Mutating an antibody Fv against a Saganbacteria nucleotidyltransferase domain

The target was a polymerase beta nucleotidyltransferase domain-containing protein from Saganbacteria, or possibly one domain of it: MRSAMIADEKTIKNSIEFIKDKISPEKIYLFGSYAKGNPTAASDLDFLIIKTTTLPKHKRAWPLYSLDKSKKIGFPIGIDFIVYTPEEFNIQINEPNSLAGEVARTGKLLYERK

The starting binder was an antibody Fv: VH: EVKLEESGGGLVQPGGSMKLSCAASGFKYGYPPIDWVRQSPEKGLEWVAEIYLKKDDGAIHYAESVKGRFTVSRDDSKSSVYLQMNSLRAEDTGIYYCSGKQQKYWGQGTLVTVSA VL: QVVLTQSPGIMSASPGEKVTITCSASSSVLLVYWFQQKPGTSPKLWIYSTSNLASGVPARFRGSGSGTSYSLTISRMEAEDAATYYCQQESFSQKTFGGGTKLEIK

Structure prediction before any mutation:
Amino acid sequence: MRSAMIADEKTIKNSIEFIKDKISPEKIYLFGSYAKGNPTAASDLDFLIIKTTTLPKHKRAWPLYSLDKSKKIGFPIGIDFIVYTPEEFNIQINEPNSLAGEVARTGKLLYERK
Amino acid sequence: EVKLEESGGGLVQPGGSMKLSCAASGFKYGYPPIDWVRQSPEKGLEWVAEIYLKKDDGAIHYAESVKGRFTVSRDDSKSSVYLQMNSLRAEDTGIYYCSGKQQKYWGQGTLVTVSA
Amino acid sequence: QVVLTQSPGIMSASPGEKVTITCSASSSVLLVYWFQQKPGTSPKLWIYSTSNLASGVPARFRGSGSGTSYSLTISRMEAEDAATYYCQQESFSQKTFGGGTKLEIK
């Protein structure tokens, strides 16, 4: 059952550190209703993660759905992790109705490695 | 090349109304949310409002200081955003900028003076 | 709403000096952005997402911070760095700017 709470900035910060620790990404974007400023208690916290990897899409986010996620983040319900490679993102960004297109217009870049 | 151009500023009396326009072009990956930001010597930069495309949920957000007096709107066919300002006060005086792509791009600004 | 307090309001620095401008938030924020503005021009995005330099910004600039405490640092002041610097935060539906720091060259 989804939480009746809207995630706060601390939860987002904890999520960033969790993602960095588990998969060492190049970039993390916030997207969806949280990025657009209109979340509800039913909204998922949505992350698009850019990571160079040879893993197929369905295996990339596995480390993020670990047993310690809720301890580390403190907001255990309603978080989506989507992982693209840089190339996939750059190809998809040219499609206005794609997730990458949405992130390019309205996403918030939360972290960039360097 | 991204271009943002404000127009419609001028002199207006307290309690009056004025409508600003922002023409936007050159955005490579579709039209992003557009913000209105104003600047005065007393307050510096002050965010005013933000409007999203309809396909991006059409969200509209206002600073508390302008809620109920200002209305932001857009005309997608003209790639333009508008700021309707009503019940103007002396403290609304300033240079009004439109900006896009998380305030990476800024127009040149248009001056609004609210004075008796 | 989150209030951003910049310190100092005005400062001067000699060429080659290290400069630090601070931005303090009344409650924890996720990210801070910095803008540079020179007289008669529009603000320019200078640092985004707390620590990333915008395109064309010299490497002597650094952004850092977390929670309620953020800073912009210039490792070695140059005359062209004289400007007003504004910090900004975004909450989910609100954006706020700091009051600005005017940096002058001695």

All structures and binding effects here were computed, and none was measured. Numbering runs sequentially along each chain. Binder residues are marked VH or VL, and unmarked residues are the target's.

The site included a helix bearing Glu9, Ile12 and Lys13, the segment from Tyr34 to Gly37, a patch at Ile93, and the C-terminal stretch from Ala104 onward. VH mainly faced Lys36, Ile93 and Ala104 to Gly107, while VL faced the Glu9 helix, Tyr34 and the strand from Lys108 to Glu112. Each mutant was compared with the parent sequence, meaning the best design up to that point.

Our model estimated that VL Ser51Asp boosted binding. The serine, in CDR-L2, had no lasting contact. The aspartate lay against Lys114, forming a salt bridge and a backbone hydrogen bond, so the gain plausibly came from pairing an acid with this terminal lysine. The mutant became the parent sequence.

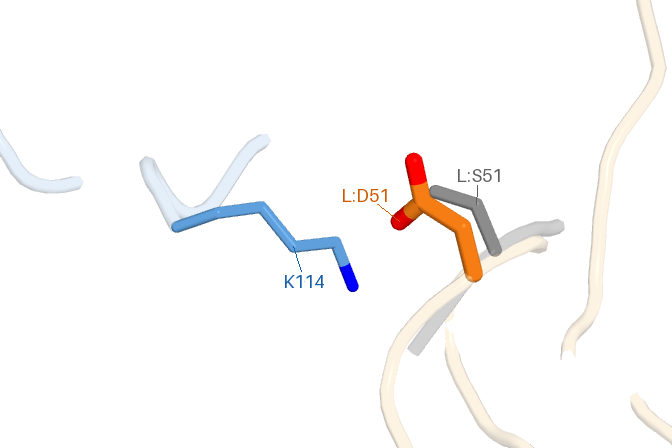
VL Ser51Asp beside Lys114, with the old side chain gray, the new one orange and the target blue. Here and below, any dashes link polar atoms that lie close in one sampled model; the text counts only contacts that most of the models share.

The VL Ser93Asn mutant was predicted to bind about as strongly as the parent sequence, which was retained. In CDR-L3, asparagine rested against Gly37, which serine had only grazed, but VL Glu90 lost its packing with Lys108.

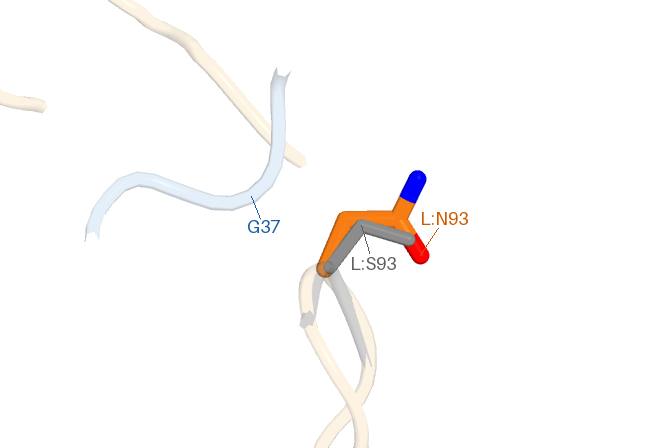
VL Ser93Asn beside Gly37.

The modeled complex bearing VL Ser49Tyr was looser, and the mutation was dropped. This CDR-L2 serine had hydrogen-bonded to the backbone of Leu109, whereas tyrosine only brushed that residue. A short side chain probably placed its hydroxyl against the strand in a way that a long aromatic one could not.

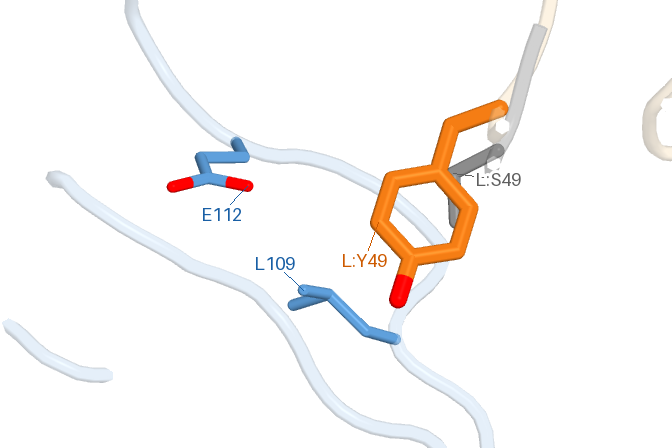
VL Ser49Tyr with Leu109 and Glu112.

With VH Tyr29Leu and VH Lys55Pro, the binder was predicted to bind far less tightly, and both were discarded. The CDR-H1 tyrosine had covered Ile93 and Ala104, and the CDR-H2 lysine had sat near the like-charged Arg105. The mutant could not be placed reliably. A lost ring or a proline-distorted loop might have been responsible, but the two effects were not separated.

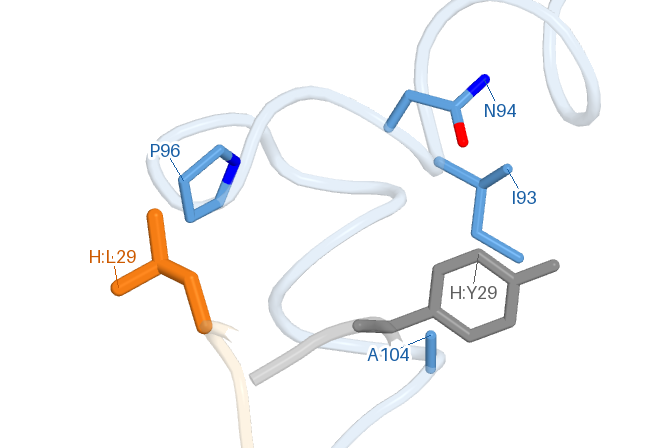
VH Tyr29Leu, overlaid on the earlier pose, with Ile93, Asn94, Pro96 and Ala104.

The computed grip of the mutant with VL Ser28Glu and VL Leu31Phe, both in CDR-L1, was looser than before, so neither was kept. Glutamate traded a glancing contact with Glu9 for a salt bridge to Lys13, and phenylalanine met Leu110 as leucine had. However, packing was lost between VH Pro33 and Thr106 and between VL Asp51 and Lys114, suggesting that the pair shifted the wider fit.

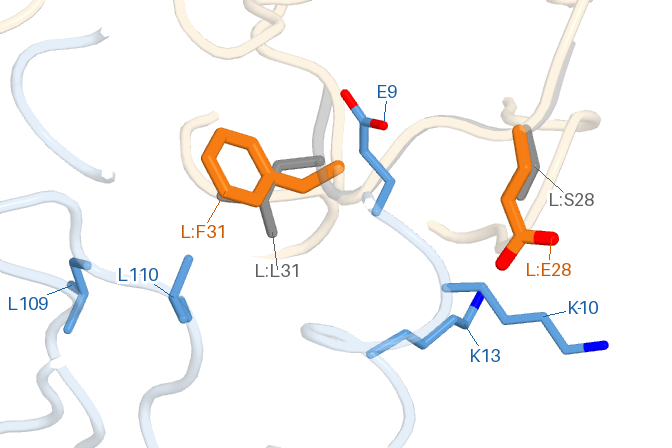
VL Ser28Glu and VL Leu31Phe with Glu9, Lys13 and Leu110.

When VH Pro32Lys and VL Ser28Thr were modeled, the complex was greatly destabilized, and the parent sequence stood. The original residues had only skimmed Arg105 and Glu9, respectively, and the mutant had no dependable pose. Removing proline may have loosened CDR-H1 while putting a positive charge near Arg105, although the threonine could also have contributed.

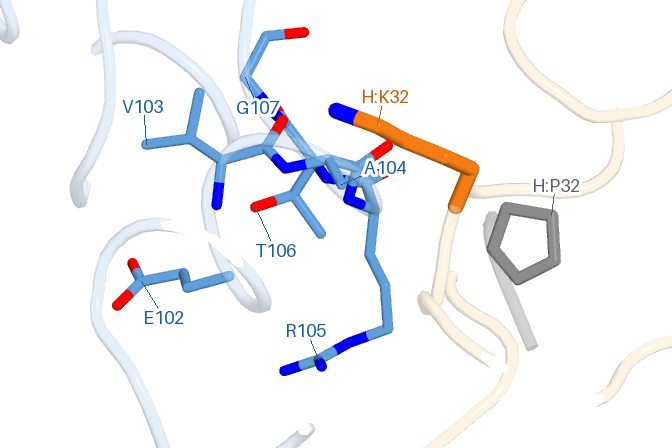
VH Pro32Lys, overlaid on the earlier pose, with the stretch from Glu102 to Gly107.

Our model estimated that VH Tyr52Phe with VL Val29Ile strengthened binding, and both entered the parent sequence. In CDR-H2, phenylalanine kept the ring against Lys36 and Thr106 but gave up a hydrogen bond to the Ala35 backbone. In CDR-L1, isoleucine lost valine's faint contact with Glu9. VL Lys95 also no longer sat close to the like-charged Lys108, which may have helped, but neither mutation could be credited alone.

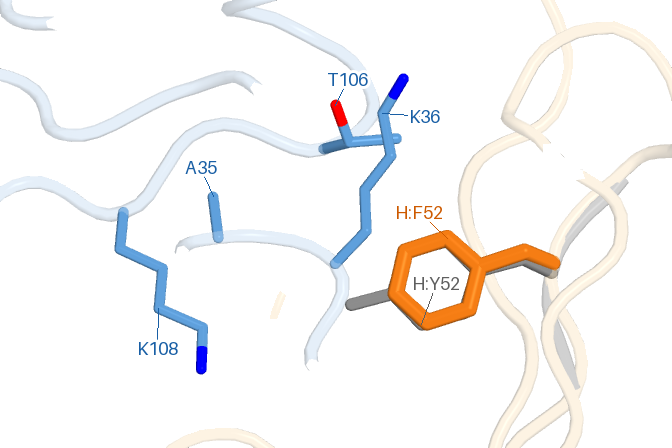
VH Tyr52Phe with Ala35, Lys36, Thr106 and Lys108.

Predicted binding for VH Tyr31Asn was about as strong as for the parent sequence, which stayed in place. Both side chains made only marginal contact with Arg105, so this CDR-H1 ring apparently contributed little.

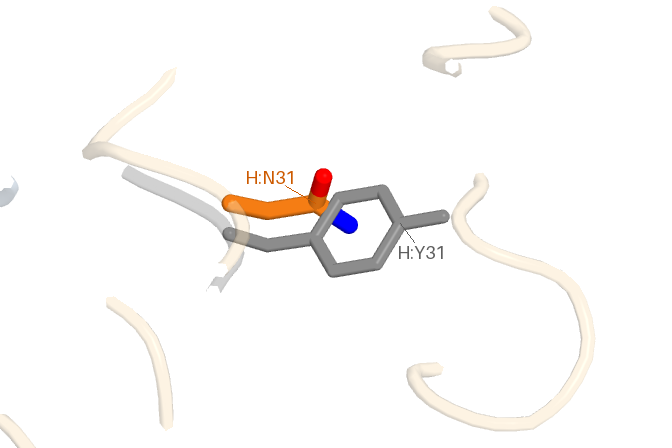
VH Tyr31Asn, with no target residue near enough to draw.

The complex bearing VH Asp56His was predicted to be far looser, and the mutation was rejected. The CDR-H2 aspartate had formed a salt bridge with Arg105 and leaned on Thr106, while the mutant had no trustworthy placement. Histidine is bulkier and mostly neutral, so it probably could not replace an acid on this basic surface.

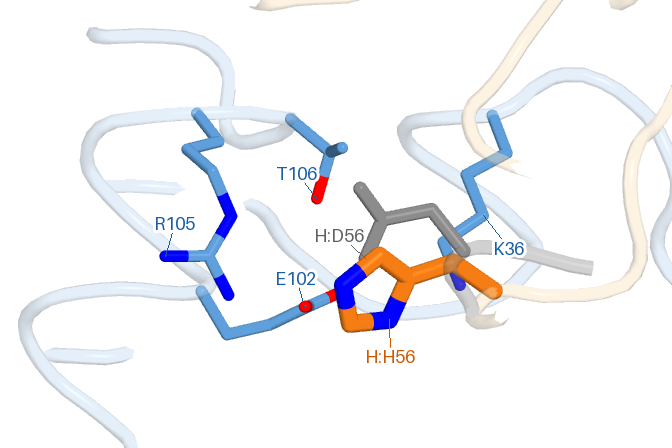
VH Asp56His with Lys36, Glu102, Arg105 and Thr106.

With VL Tyr48Phe and VL Asp51Asn, the binder appeared in the model to bind less tightly, and neither was adopted. At framework position VL 48, phenylalanine still touched Leu109 but lacked the hydroxyl that had bonded to Glu112. The neutral asparagine, like the original serine, failed to hold Lys114. Either loss could have mattered.

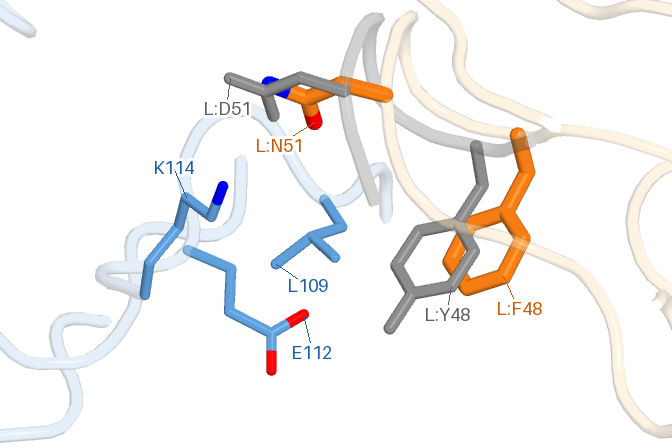
VL Tyr48Phe and VL Asp51Asn with Leu109, Glu112 and Lys114.

The VL Glu90Asp mutant's predicted grip was tighter, and it became the parent sequence. The shorter CDR-L3 acid kept the salt bridge to Lys108. VL Ser28 gained a hydrogen bond to Glu9, and VL Phe92 moved off Ile12 onto the target's Leu30 and Ala35. Holding the same charge on a shorter arm may have let the loops settle better.

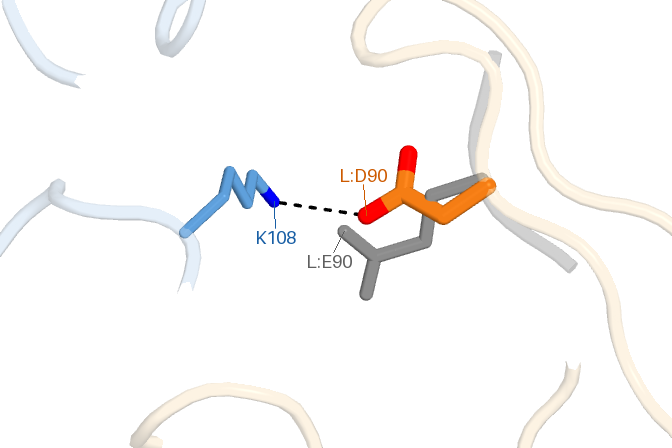
VL Glu90Asp beside Lys108.

When VL Lys95Ile was modeled, the complex was essentially unaffected, so the lysine stayed. This CDR-L3 residue had again been near Lys108, and isoleucine removed that like-charge pairing without making a contact of its own. Any benefit may have been offset as VH Tyr29 left Ala104 and VL Phe92 left Ala35.

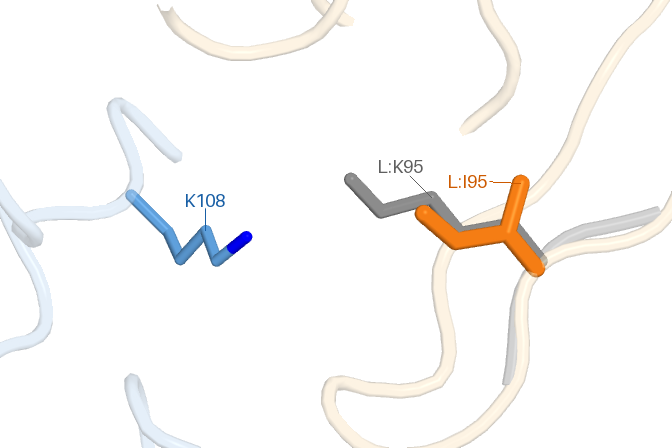
VL Lys95Ile beside Lys108.

Our model estimated that VL Leu31Ala diminished binding, and the leucine was kept. It had rested against Leu110, which alanine no longer reached. The lost hydrophobic contact was the likely cost.

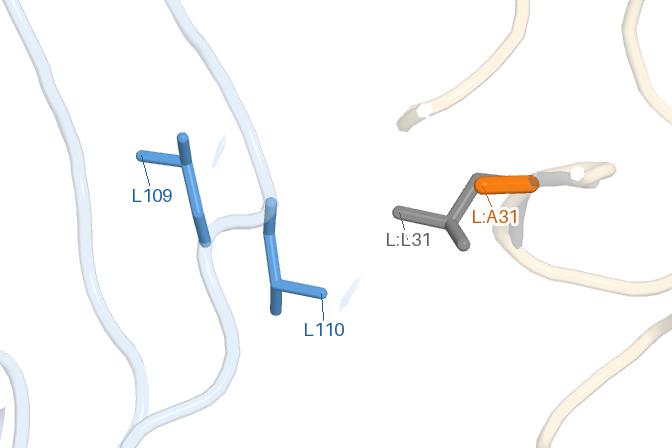
VL Leu31Ala with Leu109 and Leu110.

The VL Ile29Asn mutant was predicted to bind less strongly and was set aside. Isoleucine had hardly met Glu9, whereas asparagine gained a backbone hydrogen bond with it, and VL Leu31 reached Lys108. Yet VL Asp51 lost its packing with Lys114, as did VL Phe92 with Ala35. A hydrophobic residue here may have served mainly to support CDR-L1.

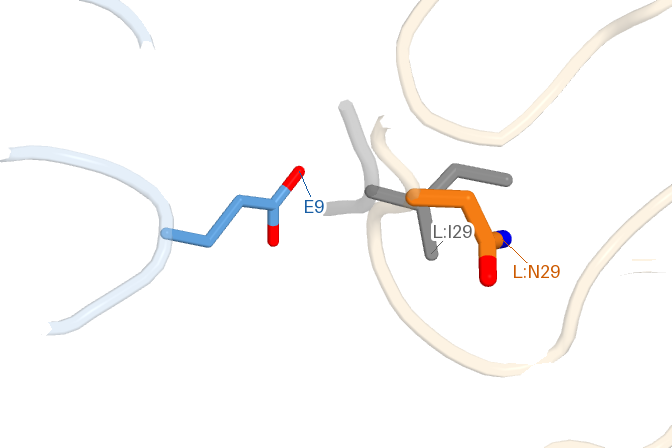
VL Ile29Asn beside Glu9.

The computed complex bearing VH Tyr29Phe and VL Leu30Phe was far looser, and both were dropped. VH Phe29 kept Ile93 and Asn94 but lost Ala104. VL Phe30 added Leu110 to leucine's contacts with Glu9, Ile12 and Lys13, and its neighbors gained hydrogen bonds to Lys13. Elsewhere, VL Tyr48 lost its bond to Glu112, and packing lapsed at Lys114 and Tyr34. A bulkier CDR-L1 may have displaced VL, but the VH mutation could not be excluded.

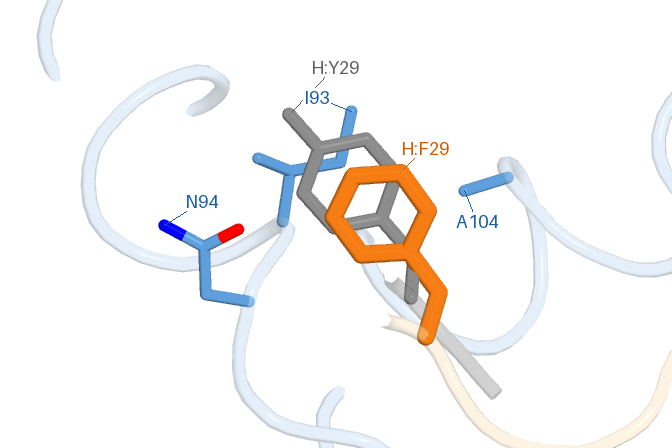
VH Tyr29Phe with Ile93, Asn94 and Ala104.

With VL Ser93Asn, now on the updated parent sequence, the binder was predicted to bind about as tightly, and serine was retained. Both residues lay against Gly37, while VL Phe92 lost Ala35 in the mutant. The extra amide seemed to offer nothing.

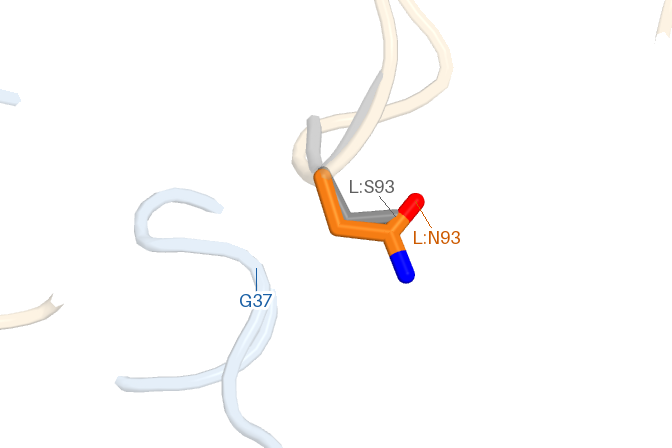
VL Ser93Asn next to Gly37.

The modeled grip with VH Gln103Leu and VL Gln94Thr was no tighter or looser than before, and neither was carried forward. These CDR-H3 and CDR-L3 positions had no persistent target contact before or after. Elsewhere, VL Tyr48 gained packing with Glu112 and VL Phe92 lost Ala35.

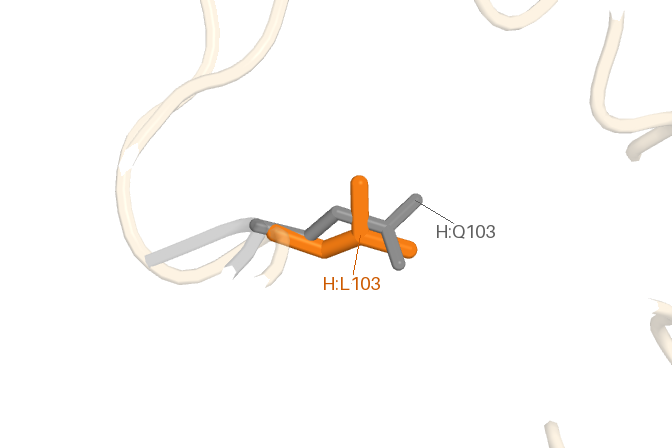
VH Gln103Leu, with no target residue near enough to draw.

The best design carried VH Tyr52Phe with VL Val29Ile, VL Ser51Asp and VL Glu90Asp. It had a confidently modeled interface and was predicted to bind far better than the starting Fv.

Its sequence was: VH: EVKLEESGGGLVQPGGSMKLSCAASGFKYGYPPIDWVRQSPEKGLEWVAEIFLKKDDGAIHYAESVKGRFTVSRDDSKSSVYLQMNSLRAEDTGIYYCSGKQQKYWGQGTLVTVSA VL: QVVLTQSPGIMSASPGEKVTITCSASSSILLVYWFQQKPGTSPKLWIYSTDNLASGVPARFRGSGSGTSYSLTISRMEAEDAATYYCQQDSFSQKTFGGGTKLEIK

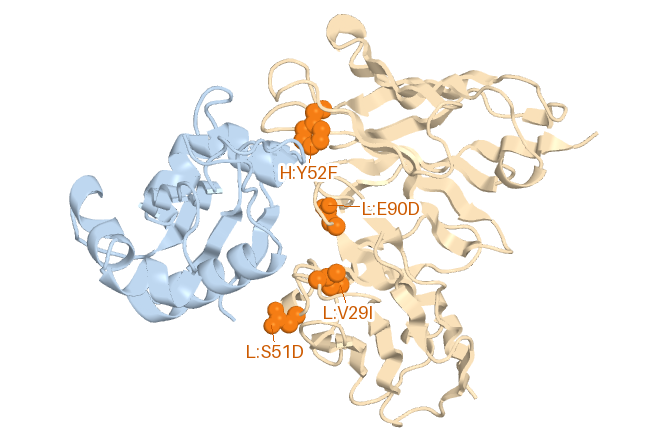
The final complex, with the target pale blue, the binder pale orange and the mutated side chains as orange spheres.

Overall, the predictions favored acids facing the target's basic residues: VL Asp51 at Lys114, VH Asp56 at Arg105 and, at Lys108, VL Asp90 over the longer glutamate. They also favored a small hydrogen-bonding serine at VL 49, leucine at VL 31 against Leu110, and a hydrophobic residue at VL 29. VH Asp57 at Lys36, VL Phe92 near Tyr34, and the bonds from VH His61 and VH Gln102 to the target backbone also carried the interface, but were never mutated.

The case for VH Tyr29 over Ile93, VH Phe52 over Lys36 and Thr106, VL Leu30 on the Glu9 helix and VL Tyr48 at Glu112 was less certain, because these positions changed only in paired mutations. Substitutions at VH 31, VH 103 and VL 93 to 95 made little predicted difference. The predictions argued against neutralizing the interface acids, putting a bulky ring at VL 49, trimming VL Leu31, and accepting a new local bond at the expense of established contacts elsewhere.